Client: A phenylalanine on a helix of my target, a RusA family crossover junction endodeoxyribonuclease, touches several side chains of my 63-residue minibinder.

The target sequence: MKWEDQNRVEWFIRSQLRGVRIKKPVIMVYTWYEPNRKRDLDNISSYGRKVIQDALVHCGVIHNDGWKQILGFYDRFYVDRKEPRIEVVILEDE

The starting binder: QKKEEEYKKRLYAEFKEQLEKSKLPKEVQEEVFKIYVKKVEKYEKKGKKAPKAFLLSLFKKKQ

Predicted complex (target, then binder):
């Protein structure tokens, strides 16, 4: 399960952030579009953030997901039954 | 000083256009833009070039 999710995320990264290498620290802004309100927000965001950040490291977009590279994150949660998705904004912060 | 303000206007216009294309909720676009403006101002005080922003959309499997 986890590696399948990471492979899917890596596909989106390679198609949307081709050649992007961020050397500066970043702030992550996550907008989570869930299909309903049944899942706990902590479960959604903690798992999703881990998968996304691991994929970003594996694709080389960021060097690592440690404290010096990722300075923080913001989360907003919405419901979209038609198109569940995650929108990510990565902002340089240094 | 006039060049710096023109530079910032161009940066903000470009980022706002990027956010509009993203189809993020208007509330989120406004929040992200405010964060970006704060970072640009912080970098300006330090004499650094403006920070970059990158957008990524991740769609879940339809079922």
């Amino acid at each position: 399960m986890k590696w399948e999710d990471q492979n899917r995320v890596e596909w989106f990264i390679r198609s949307q952030l081709r050649g992007v290498r961020i050397k500066k620290p970043v702030i992550m802004v996550y907008t989570w579009y869930e299909p309903n309100r049944k899942r706990d927000l902590d479960n959604i965001s903690s798992y999703g953030r881990k998968v996304i950040q691991d994929a970003l490291v594996h694709c080389g977009v960021i060097h690592n997901d440690g404290w010096k590279q990722i300075l923080g994150f913001y989360d907003r949660f919405y419901v979209d039954r038609k198109e569940p998705r995650i929108e990510v904004v990565i902002l340089e912060d240094e | 000083q006039k060049k710096e303000e023109e530079y910032k206007k161009r940066l903000y216009a470009e980022f706002k256009e990027q956010l509009e294309k993203s189809k993020l909720p208007k509330e989120v676009q406004e929040e992200v833009f405010k964060i970006y403006v704060k970072k640009v101002e912080k970098y300006e005080k330090k004499g650094k070039k403006a920070p970059k922003a990158f957008l990524l959309s991740l769609f879940k499997k339809k079922q």

Consultant: That is target F12. All structures and outcomes here are computed, with effects on binding inferred from models of the complex rather than measured. Each variant is compared with the parent, the best binder so far.

Client: What does F to H at position 59 of the binder do?

Consultant: F59 rests against target F12, E83 and R85, and its backbone hydrogen-bonds to R8. Predicted binding is essentially unchanged, so the parent stays. Histidine keeps only the R85 contact, suggesting the others are dispensable here.

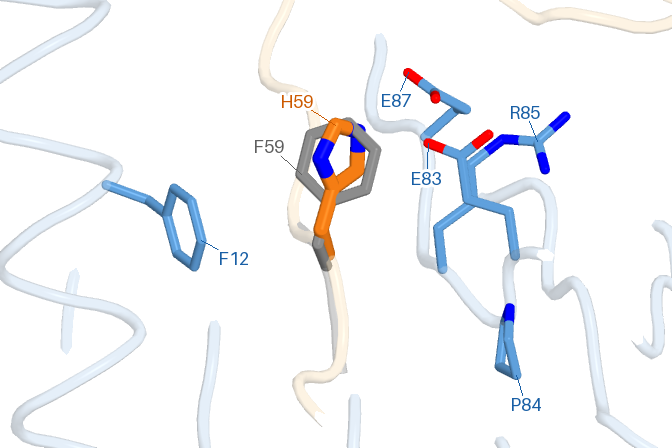
F to H at position 59, old side chain gray and new orange, with target F12, E83 and R85 in blue. Dashes in these pictures mark polar contacts in a single prediction; the text follows the consensus of the predictions, so the two can differ.

Client: And L to E at position 56?

Consultant: L56, on the binder's strand, touches target F12, I13, Q16 and L17 and pairs backbones with V88. The variant scores below the parent. Glutamate keeps the pairing but loses F12 and I13, and binder L58 loses several contacts. A charge probably suits this largely nonpolar patch poorly.

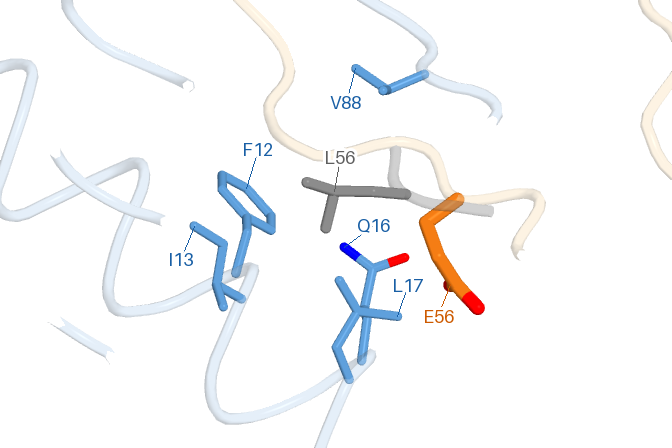
L to E at position 56, with target F12, I13, Q16, L17 and V88.

Client: What about K to S at position 61?

Consultant: This loop lysine lies against target R8. The replacement is predicted to be harmless but is not kept. Serine hardly reaches R8, so that contact seems to matter little.

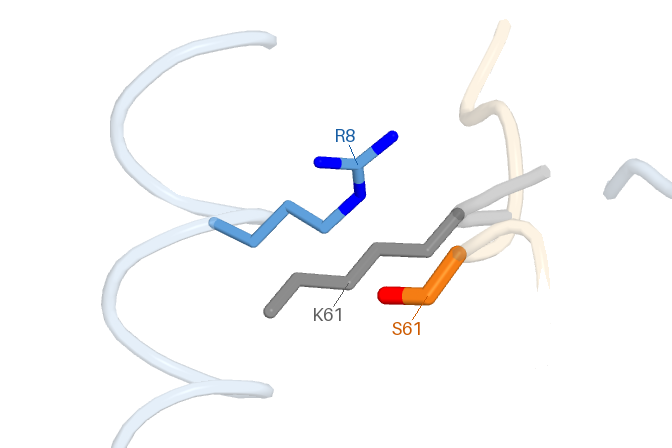
K to S at position 61, beside target R8.

Client: How does I to M at position 35 fare?

Consultant: I35, in the binder's second helix, meets target Y74 and L91. Predicted binding is improved, and this becomes the parent. Methionine keeps both partners, while binder K62 gains a hydrogen bond to the target's K82 backbone. The flexible, unbranched side chain may fit more comfortably.

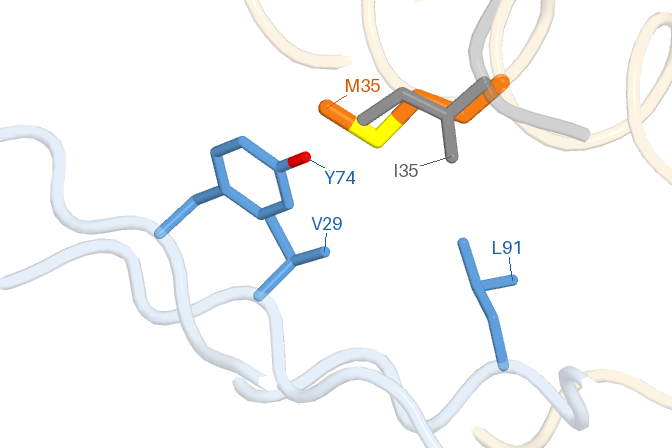
I to M at position 35, with target V29, Y74 and L91.

Client: Suppose K to G at position 23 comes with A to P at position 53?

Consultant: K23 has a backbone hydrogen bond to target Y33 and a salt bridge to E83; A53 only grazes target I90 and L91. The pair scores level with the parent and is dropped. Both new residues make little contact, and binder K52 loses its hydrogen bonds to target E92. New packing elsewhere may compensate.

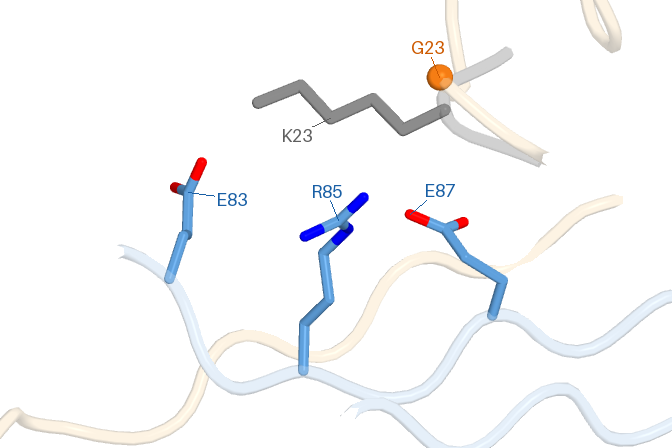
K to G at position 23, near target E83, R85 and E87.

Client: And A to P at position 53 alone?

Consultant: Alanine's contact is marginal, yet the variant comes out behind in the prediction. Proline makes equally little contact, and binder K52 again loses its bonds to target E92. Proline may distort the strand in this setting, though the same loss was tolerated alongside G23.

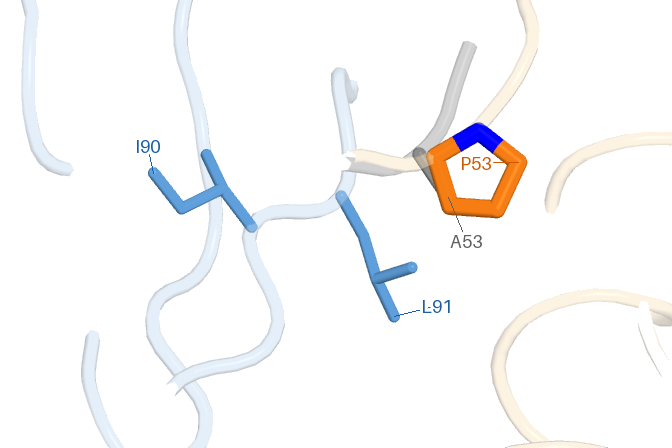
A to P at position 53, with target I90 and L91.

Client: What of A to V at position 53 with F to L at position 59?

Consultant: A53 skims target I90 and L91, while F59 engages target R8, F12, E83 and R85. Predicted binding is about the same, so neither is kept. Valine reaches L91 and leucine preserves phenylalanine's contacts, suggesting that position 59 needs no aromatic ring.

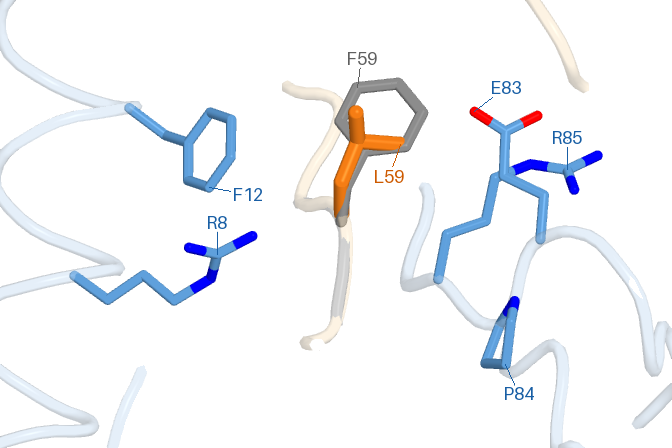
F to L at position 59, with target R8, F12, E83 and R85.

Client: How about Y to G at position 36?

Consultant: Y36 has no lasting contact with the target. Replacing it is predicted to impair binding. Glycine just brushes target L91, and binder E31 loses its salt bridge to target R76. Glycine probably loosens the helix or removes internal support.

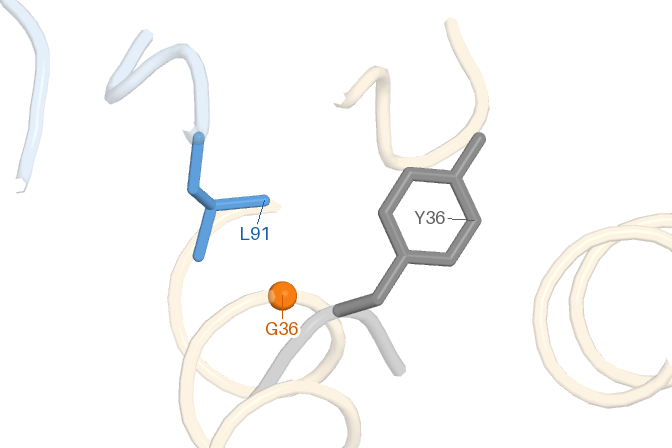
Y to G at position 36, near target L91.

Client: What happens with L to N at position 24 and L to S at position 56?

Consultant: L24 leans on target E87, and L56 covers the patch around target L17. This variant scores far below the parent. No reliable bound arrangement emerges, so its contacts are unknown. Losing two nonpolar side chains is a plausible cause, but their shares cannot be separated.

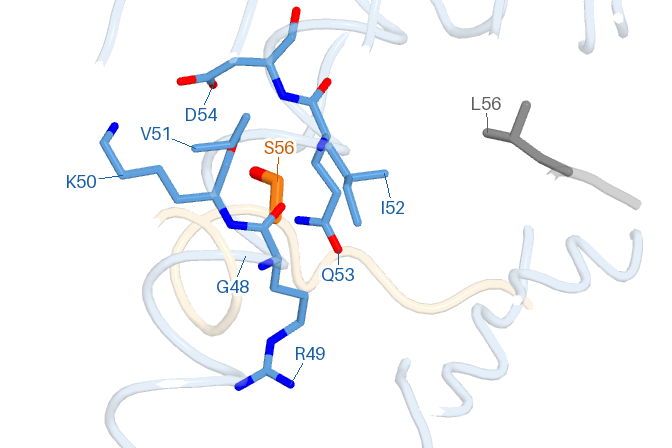
L to S at position 56, with the variant overlaid on the parent's pose and target G48 through D54 drawn.

Client: And K to P at position 23?

Consultant: This loop lysine bonds to target Y33 and E83. The replacement is predicted to be harmful. Proline instead touches target E87 and makes a backbone hydrogen bond to R85. Since the glycine-containing variant tolerated losing the same bonds, proline's rigidity is the likelier problem.

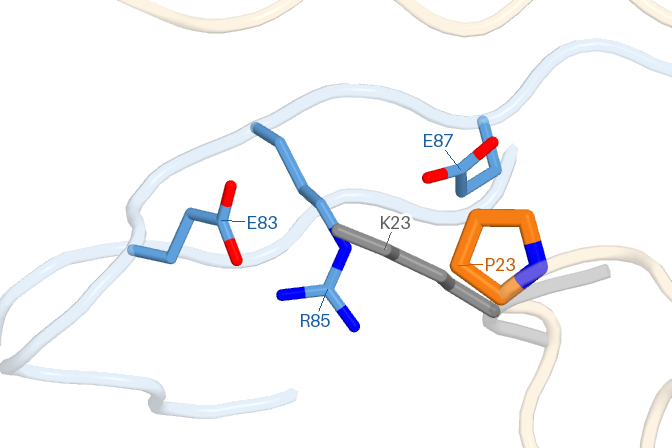
K to P at position 23, with target E83, R85 and E87.

Client: What about L to F at position 24 plus Y to A at position 43?

Consultant: L24 contacts target E87; Y43 lies against target D93 and E94, hydrogen-bonding to the latter's backbone. Predicted binding is reduced. Phenylalanine adds target V89, alanine holds no stable contact, and binder P25 leaves target T31. This pair alone cannot tell us which replacement is responsible.

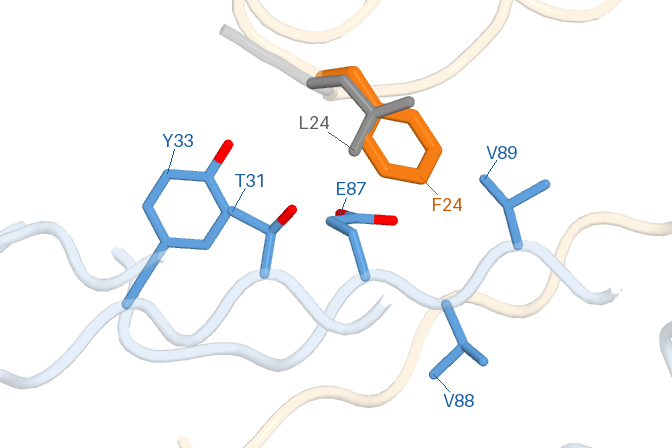
L to F at position 24, with target T31, Y33, E87 and V89.

Client: And Y to A at position 43 by itself?

Consultant: That removes the tyrosine lying on target D93 and E94. The variant comes out ahead in the prediction and becomes the parent. Alanine scarcely reaches E94, but binder V32, K42 and F54 gain contacts with target V29, E94 and L17, respectively. A smaller residue may let the helix settle. This also implicates F24 in the preceding setback.

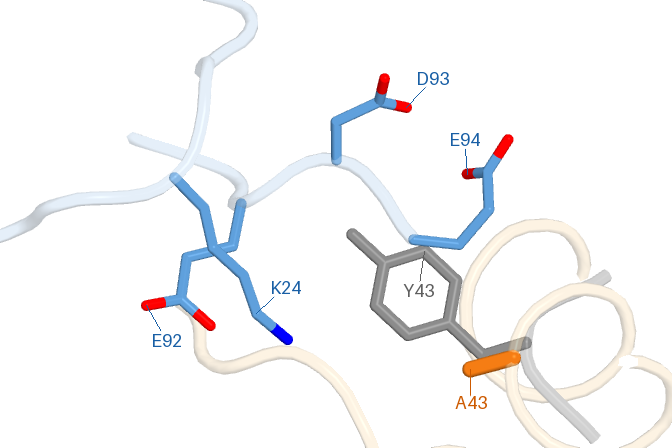
Y to A at position 43, near target E92, D93 and E94.

Client: How does K to G at position 52 do?

Consultant: Binder K52 rests on target E92 and hydrogen-bonds to it through the backbone. Predicted binding is unchanged, and lysine stays. Glycine keeps the bonds without the packing, so the side chain appears optional.

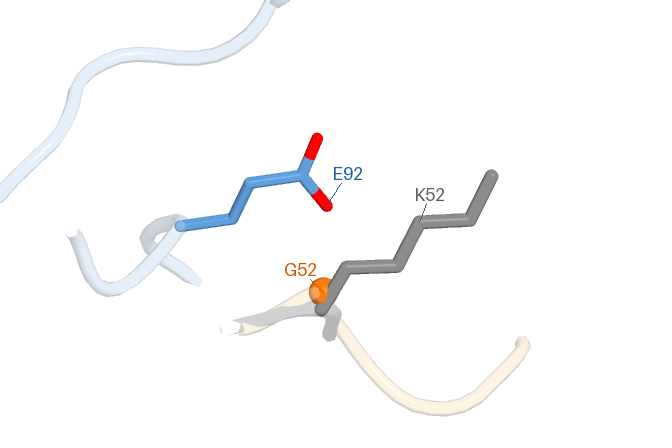
K to G at position 52, beside target E92.

Client: What does A to P at position 53 do in this parent?

Consultant: A53 still only grazes target I90 and L91. Here the variant scores about level and is not adopted. Proline's contact remains slight, but binder K52 now keeps its bonds to target E92. The cost of proline apparently depends on the surrounding sequence.

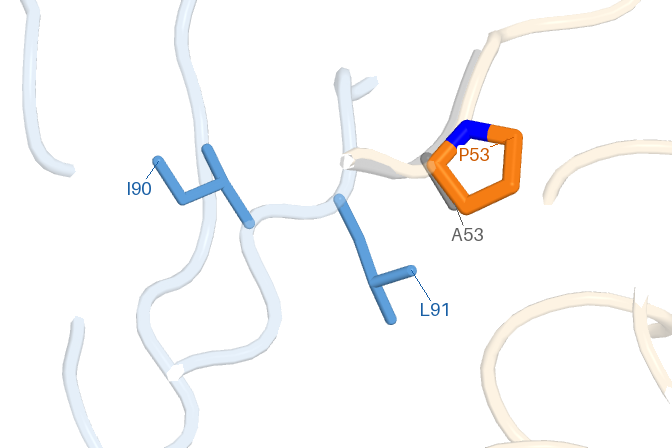
A to P at position 53, alongside target I90 and L91.

Client: And E to W at position 31?

Consultant: E31 forms a salt bridge from the helix to target R76. The replacement is predicted to be harmless, with no gain, so glutamate remains. Tryptophan lies against target V29 and Y74, while binder M35 loses Y74. The new packing may offset the losses.

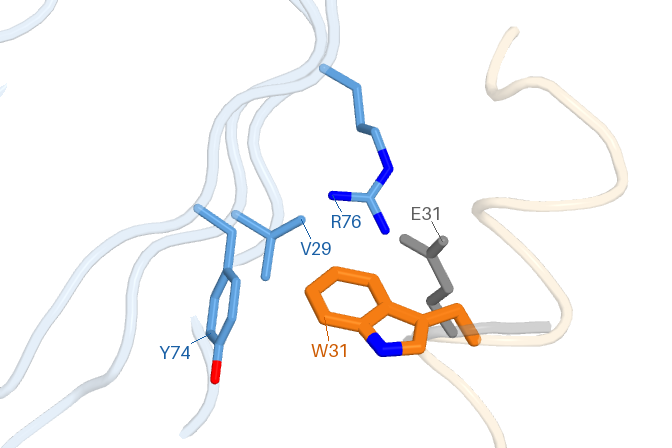
E to W at position 31, with target V29, Y74 and R76.

Client: What about L to I at both positions 55 and 56?

Consultant: L55 touches target V89, and L56 touches target F12, I13, Q16, L17 and V88. The pair is predicted to improve binding and is carried forward. I55 keeps V89; I56 keeps its backbone pairing but gives up F12 and I13. The contacts do not explain the gain, though isoleucine's preference for strands might. Neither replacement earns the credit alone.

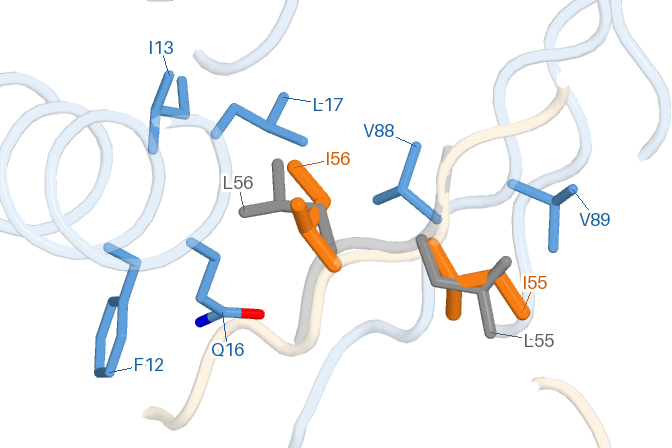
L to I at positions 55 and 56, with target F12, Q16, L17, V88 and V89.

Client: And K to G at position 23 with F to Y at position 54?

Consultant: In this parent, K23 makes backbone hydrogen bonds to target Y33 and R85, forms a salt bridge with E83, and touches R85 and E87. F54 sits among target L17, V20, I22 and I90, pairing backbones with I90. The variant scores above the parent and replaces it. Glycine retains only the backbone bonds, tyrosine keeps phenylalanine's contacts, and binder K60 gains target I86. Glycine may ease the loop, or tyrosine may suit a partly exposed site, but the effects are not separated.

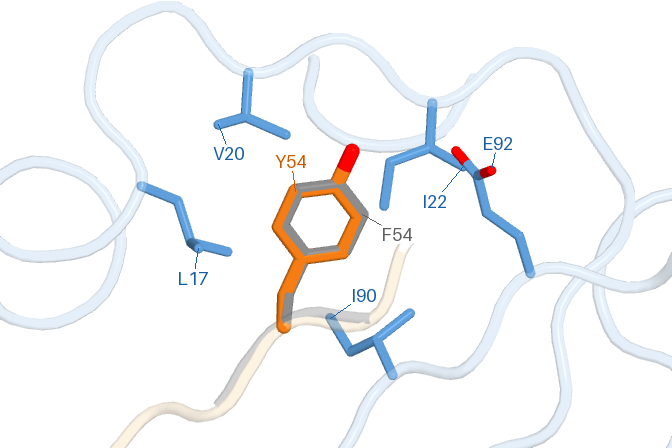
F to Y at position 54, with target L17, V20, I22 and I90.

Client: Which design is best overall?

Consultant: That one, carrying G23, M35, A43, Y54, I55 and I56. It scores far above the start, with a confidently predicted interface.

Its sequence: QKKEEEYKKRLYAEFKEQLEKSGLPKEVQEEVFKMYVKKVEKAEKKGKKAPKAYIISLFKKKQ

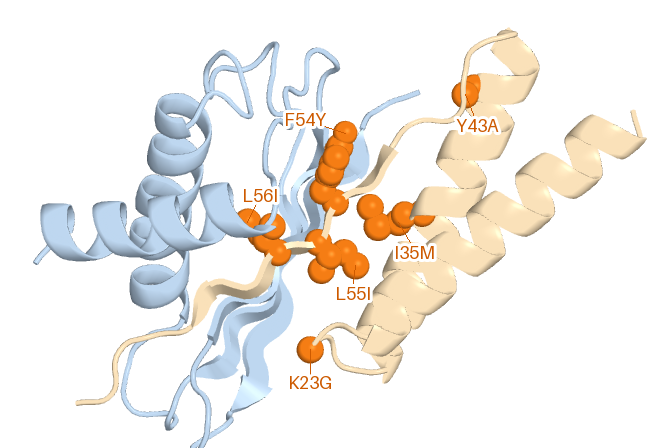
The final complex, target pale blue and binder pale orange, with side chains that differ from the start as orange spheres.

Client: So what does this target want from a binder?

Consultant: The predictions favor a strand whose backbone at binder positions 52, 54, 56, 58 and 60 pairs with target E92, I90, V88, I86 and P84. In the best model it carries an aromatic residue at 54, isoleucines at 55 and 56, and leucine at 58 against target F12. Alongside, they favor a helix with methionine at 35 against target V29, Y74 and L91, and a small residue at 43, preceded by a loop with glycine at 23 and leucine at 24. Binder positions 31, 52, 59 and 61 tolerate the replacements tried. The predictions argue against charge at 56, polar residues at 24 and 56 together, glycine at 36, proline at 23, probably phenylalanine at 24 and, depending on context, proline at 53.